A tryptophan on a strand stands out in this site, which is otherwise helical and mixes greasy side chains with acidic ones. The target is a plasmid stabilization protein from Flavobacteriaceae, and the binder is a 121-residue nanobody.

Target sequence: MKVVWTQKAESSFVGIVEYLEVMWDVNIAVRFVDNVDQTIASIRKNPEMFKISDYDRVSRAAFITKHTTMFYRVLEDIIEIELFWGNFDDPAKMESFFKS

Starting nanobody: EVQLVESGGGLVQPGGSLRLSCAASGRTFVLYDFGWFRQAPGKGRELVASIKGLGGSTYYPDSVEGRFTISRDNAKRMVYLQMNSLRAEDTAVYYCAAVSSLSGSDDYDYWGQGTQVTVSS

Folding the sequences together gives this model.
């Protein structure tokens, strides 16, 4: 299946990556990018693996990390990445950012 | 936007090795694809290695496959080209180039000033 990104998805993704790189460190940003890559690869294999979200009742919510969600839609032959959302309010707990 | 500064060029004997470095400044280094290009006198620029930001995949043309290795160090914001088994035909100015991984473009938007590599006996 083809994967496309909305402008809102690109902007929110870049914003999260920039926040992680500047406010934490570049290795945290790399791990986040790797997690997104792996999640999109899994969605390509099974587009409906994540449940439809109560957020807008149309988009599916893929949990990238404990604190970060990727919203996407499944359209006919396209996976459309809609938005990234994250909560980064406690730098002392960054080690739990990547839930094991 | 990103700024690129190459270093590590020089004179080396055939069969020798050289490691080029590219220092990248700017935000979101991890979201850039990088390439090394070379240009010999009187010829066009030629891609010799690339590395993607997303997925990290690499590419090499047949002329350098097995001899050149591109790598990146995200913590130091550095891109490297390890060149082994150098030949006279590898003599060129080598350029580091970058483009946003999200652009979907094969056209590189940012270029360094170049560093000279000379392979001579």

Every structure and every effect on binding here is computed, not measured. Residues are numbered sequentially along each chain, without an antibody numbering scheme. Substitutions are always in the nanobody, and each variant is compared with the working design, the best one so far.

Is the L54E variant, changed in CDR2, predicted to be the better binder? Prediction: no, worse. A greasy leucine becomes an acidic glutamate, but neither the starting design nor the variant settles reliably on the target, so there are no contacts to explain the drop. The leucine stays.

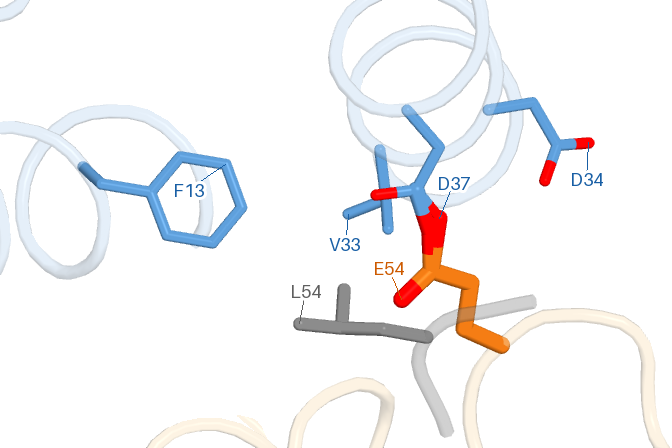
L54E near target F13, V33, D34 and D37, with the old side chain in gray, the new one in orange and the target's residues in blue. Each close-up shows one of several predicted models, with close polar atoms joined by dashes; the text goes by what most predictions agree on, which may be fewer bonds.

Would L102H, in CDR3, be preferred for engaging the target? Prediction: no, the starting design binds better. With histidine, a small polar ring, the nanobody's placement remains uncertain, and the structures again offer no explanation.

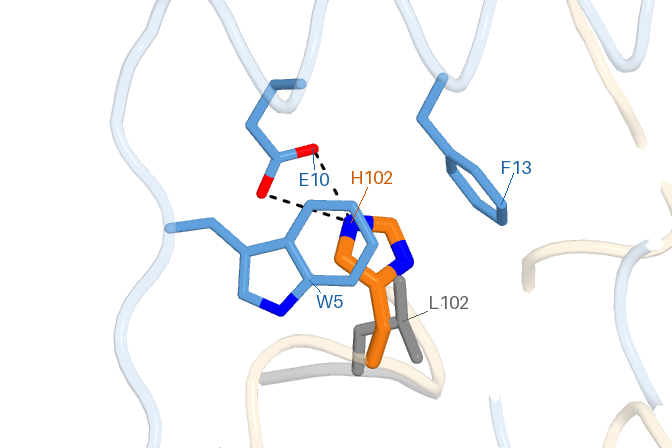
L102H near target W5, E10 and F13, with the old binder laid onto the new pose.

Does L102F improve, impair or maintain binding? Prediction: it likely improves it greatly. The nanobody now takes a definite position, with F102 resting against the target's W5, E10, F13 and V14. Phenylalanine offers a broad, flat, nonpolar face, which probably suits this aromatic patch better than leucine or histidine does. This variant becomes the working design.

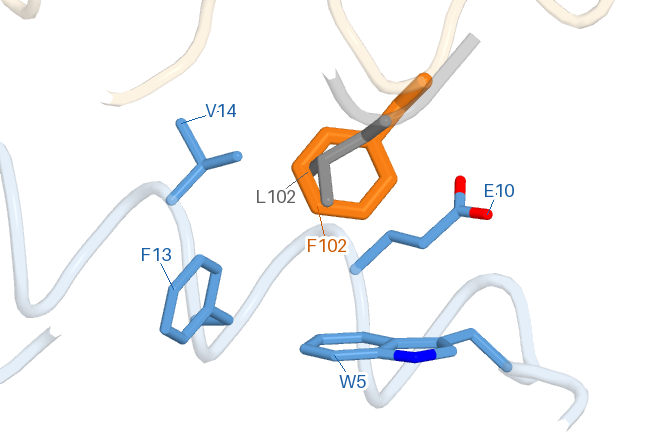
L102F beside target W5, E10, F13 and V14.

Do T28N, G55L and F102R together leave the target bound more firmly? Prediction: no, far less firmly. In the working design, T28 in CDR1 touches target E18 and makes a backbone hydrogen bond to target E21, while the backbone of G55 in CDR2 bonds to target D37. The variant has no dependable pose. Trading the F102 ring for a charge is a plausible cause, but the three substitutions can't be separated.

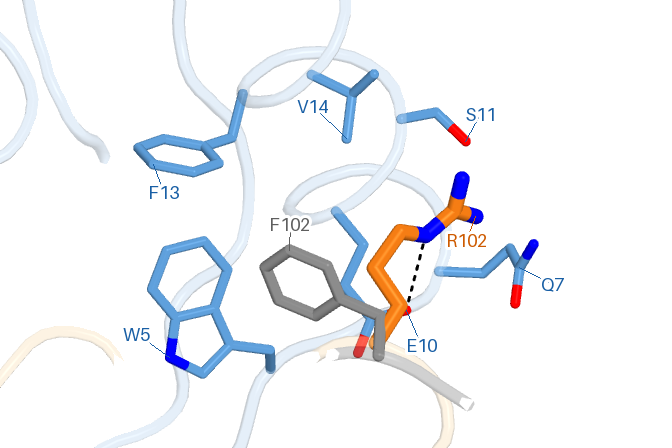
F102R with target W5, E10, F13 and V14 among its neighbors.

Is binding lower or higher after L31N, in CDR1? Prediction: lower. L31 lies against the target's F13, V14 and V17. Asparagine keeps the two valines and hydrogen bonds to the V14 backbone, but leaves F13. The loop's other contacts shift too, with the hydrogen bond to target E21 passing from the binder's T28 to its F29. In this setting, the new polar bond seems not to repay the lost greasy contact.

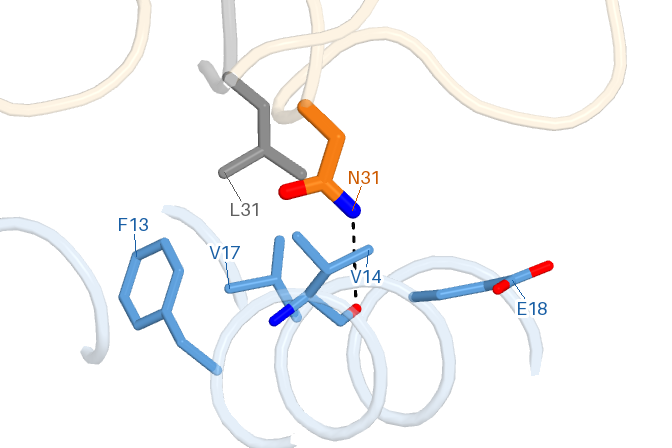
L31N beside target F13, V14, V17 and E18.

How would L54E change the interaction now that F102 is in place? Prediction: it would weaken it greatly. L54 sits on the target's W5 and F13, the same rings that F102 touches, and with glutamate the pose becomes uncertain. A charge is probably a poor replacement while position 54 faces this patch.

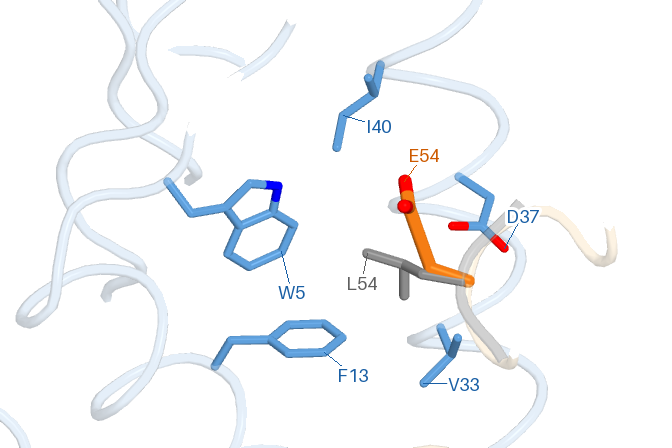
L54E near target W5, F13 and D37, with the variant laid onto the earlier design's pose.

Is a variant with T28H, V30Y and G55L predicted to be the better binder? Prediction: no, far worse. T28 and G55 supply backbone hydrogen bonds in the working design, and the binder's V30 touches target V33. With all three enlarged, no clear binding mode remains. Crowding may be responsible, though no single substitution can be blamed.

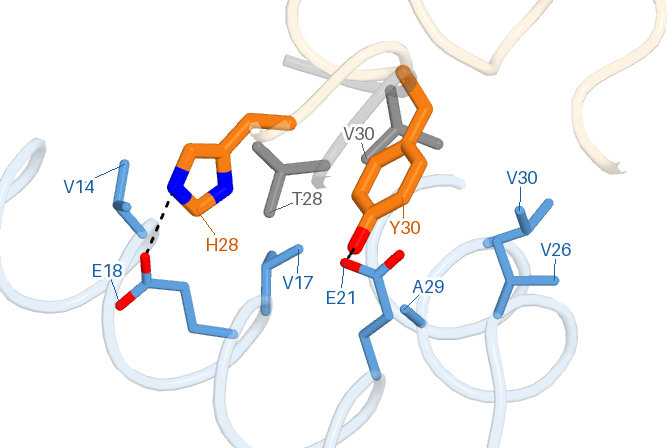
V30Y and T28H near target V17, E18, E21 and V30.

Would V30L, in CDR1, be preferred? Prediction: no, the working design binds better. Leucine reaches beyond the target's V33 to its V17, A29 and V30. Meanwhile, the binder's R27 loses target V22, and T28 loses both target E18 and its bond to target E21. The larger side chain appears to gain contact at its neighbors' expense.

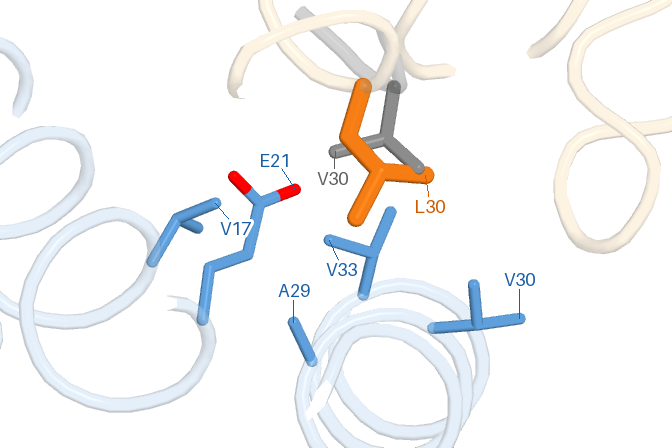
L30, from V30L, among target V17, A29, V30 and V33.

Does F102W improve, impair or maintain binding? Prediction: it likely impairs it severely. Phenylalanine's contacts with target W5, E10, F13 and V14 give way to an unsettled pose. Tryptophan is larger and carries a polar NH, so the patch seems to need a particular size and shape as well as an aromatic ring.

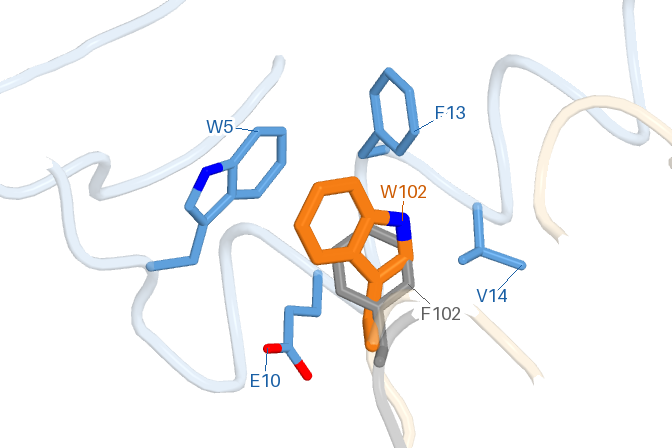
F102W beside target W5, E10, F13 and V14.

Does V30I leave the target bound more firmly? Prediction: no, less firmly. Like leucine, isoleucine extends from the target's V33 to its V17, A29 and V30, this time at no visible cost to neighboring contacts. The contacts don't explain the result, and touching more residues evidently need not mean a better fit.

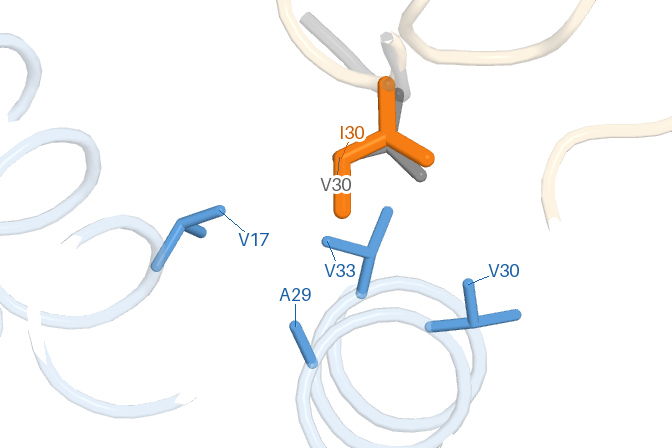
V30I among target V17, A29, V30 and V33.

Is binding lower or higher after T28D? Prediction: much lower. Aspartate still touches target E18, but threonine's backbone bond to target E21 is gone, and a negative charge now sits close to both glutamates. Repulsion is the likely explanation.

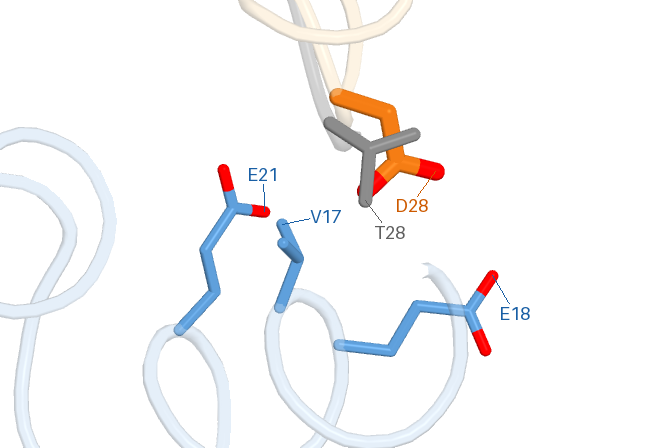
T28D beside target V17, E18 and E21.

How would V30R change the interaction? Prediction: it would weaken it. Arginine keeps the contact with target V33 and forms salt bridges with target D34 and D37. The binder's L31 also picks up target V33, while R27 loses target V22. The charge pairing looks attractive, but exposed salt bridges often yield little because water competes for both partners. All three larger residues tried alone here fall short of valine, which suggests that compactness matters.

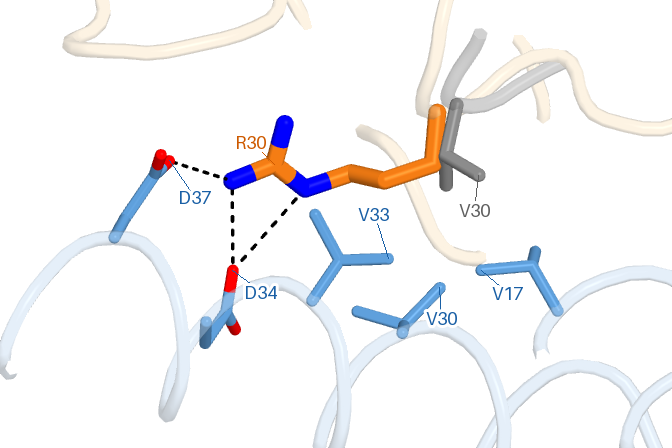
V30R near target V33, D34 and D37.

Is the L54K variant predicted to be the better binder? Prediction: no, far worse. Lysine replaces the leucine lying on target W5 and F13, and the nanobody no longer docks convincingly. Both charges have now fared badly as lone substitutions, which points to the loss of nonpolar contact more than to the sign of the charge.

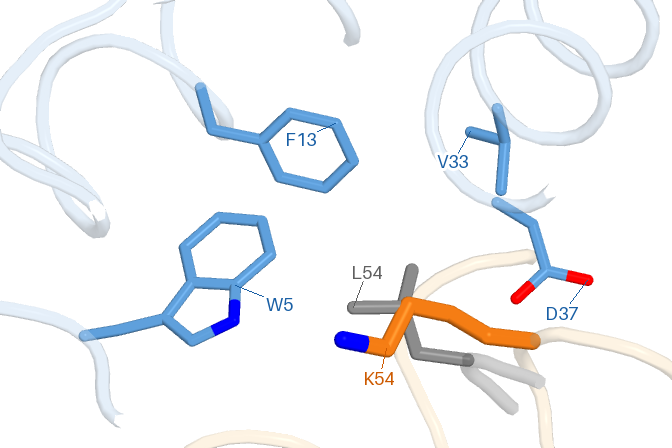
L54K near target W5, F13, V33 and D37.

Would G55R be preferred? Prediction: no, the working design binds far better. Glycine's backbone bond to target D37 disappears, the arginine ends up near the target's own positive R44, and the binder's R27 loses target V22. Repulsion probably contributes. Glycine also permits backbone shapes that other residues resist, and this loop may need one.

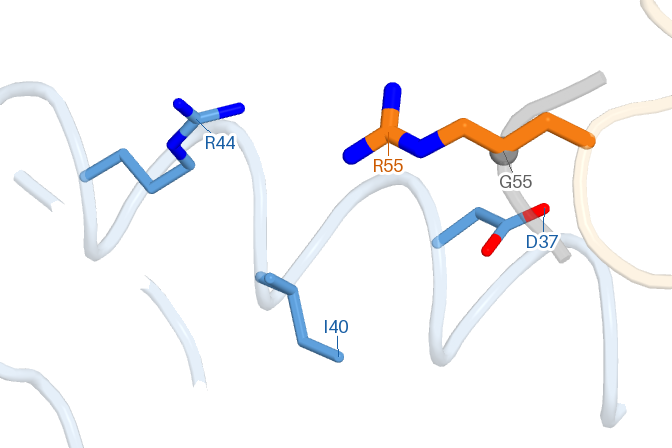
G55R near target D37, I40 and R44.

Do L31N, D33S and L54E together improve, impair or maintain binding? Prediction: they likely improve it, and this variant becomes the working design. N31 keeps only target F13 from leucine's contacts. E54 leaves the target's W5 and F13 for its D34 and D37, despite sharing their charge. Position 33, in CDR1, has no lasting target contact before or after. Elsewhere, R27 trades target V22 for a salt bridge with target E18, T28 gains target V17 but loses its bond to target E21, and the binder's V30 leaves target V33.

L31N and L54E each lost ground alone, so their effects depend on context. Removing the binder's D33 charge may help near an acidic target, or the three may jointly allow a different seating. D33S is not tested alone, so the credit belongs to the set.

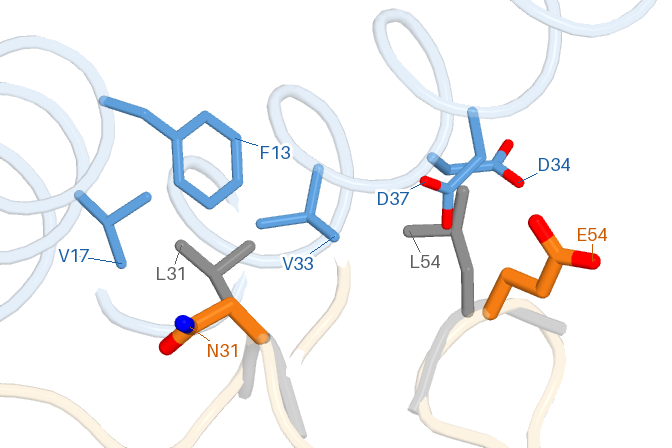
L54E and L31N near target F13, V17, D34 and D37, with the old binder laid onto the new pose.

Do R27Y, T28H and E54H leave the target bound more firmly? Prediction: no, far less firmly. The working design has R27 paired with target E18, T28 against target V17 and E18, and E54 against target D34 and D37. With rings at all three positions, the pose is unreliable. Tyrosine cannot make the salt bridge, but that is only one possible cause.

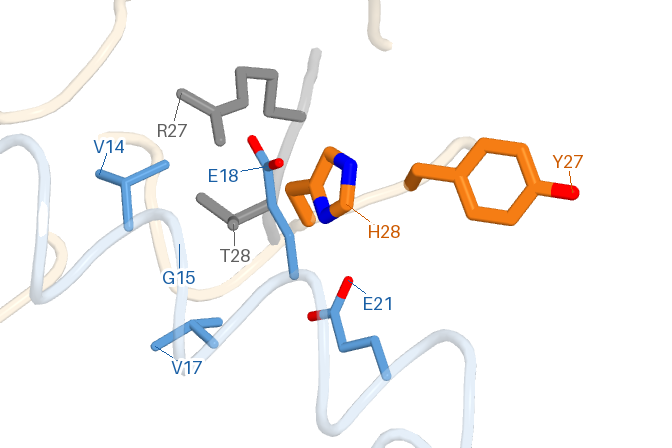
T28H and R27Y near target V17, E18 and E21.

Is binding lower or higher after G53A, in CDR2? Prediction: higher. Glycine has no consistent target contact, and alanine only grazes target D34. The larger changes are elsewhere: N31 gains target V17, and F102 exchanges the target's E10 and V14 for its V36 and D37. The added methyl may stiffen or nudge the loop, letting the nanobody sit differently. G53A joins the working design.

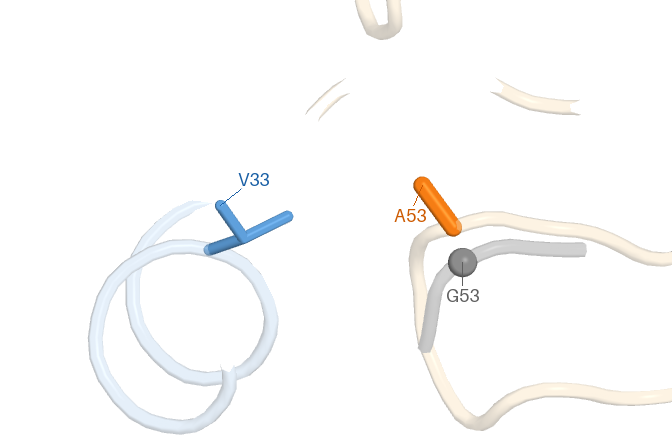
G53A with target V33 nearby.

How would T28D, F29G and S101G change the interaction? Prediction: they would weaken it greatly. Beforehand, T28 touches target V17 and E18, the backbone of F29 bonds to target E21, and S101 in CDR3 has no regular target contact. Afterward, the placement is uncertain. T28D was costly alone in an earlier design, and two new glycines could loosen the loops, but their shares are unknown.

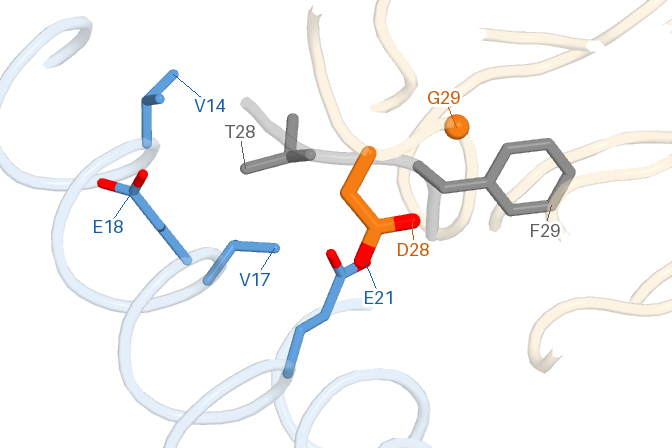
T28D and F29G near target V17, E18 and E21, with the variant laid onto the earlier design's pose.

Is a variant with F29Y, E54D and S101G predicted to be the better binder? Prediction: no, far worse. F29 bonds to target E21 through its backbone, E54 lies against target D37, and S101 makes no stable target contact. The substitutions look mild, yet the variant finds no trustworthy pose. The contacts don't reveal why.

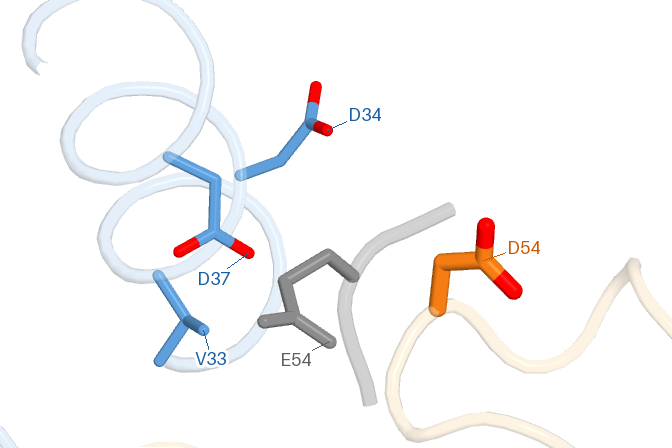
E54D near target V33, D34 and D37.

The best design overall carries L31N, D33S, G53A, L54E and L102F. It is predicted to bind far better than the start, with a confidently modelled interface.

Final nanobody: EVQLVESGGGLVQPGGSLRLSCAASGRTFVNYSFGWFRQAPGKGRELVASIKAEGGSTYYPDSVEGRFTISRDNAKRMVYLQMNSLRAEDTAVYYCAAVSSFSGSDDYDYWGQGTQVTVSS

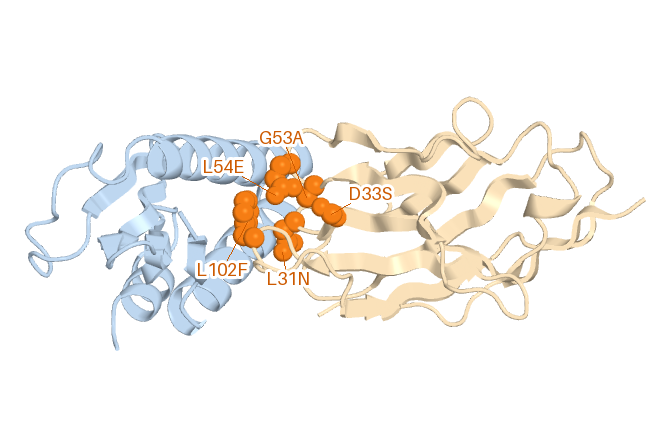
The whole final complex, with the target in pale blue, the binder in pale orange and the side chains that differ from the start as orange spheres.

The predictions favor, above all, phenylalanine at binder position 102, where it finally rests against the target's W5, F13, V36, D37 and I40. Leucine, histidine and tryptophan all do worse. Around the target's E18 and E21, they favor positive or neutral partners: R27 pairs with E18, the framework's R77 pairs with E21, and the backbones of the binder's F29 and V30 hydrogen bond to E21. A small, uncharged threonine suits position 28, and a compact valine suits position 30.

In CDR2, the favored residues are alanine at 53 and glycine at 55, whose backbone bonds to target D34 in the final model. Leucines at 31 and 54 beat the polar replacements tried singly. N31, against target F13 and V17, and E54, beside target D37, are supported only as a set with S33. The things to avoid are an acid at 28, extra bulk at 30 or 102, a lone charge substitution at 54 and an arginine at 55, next to the target's R44.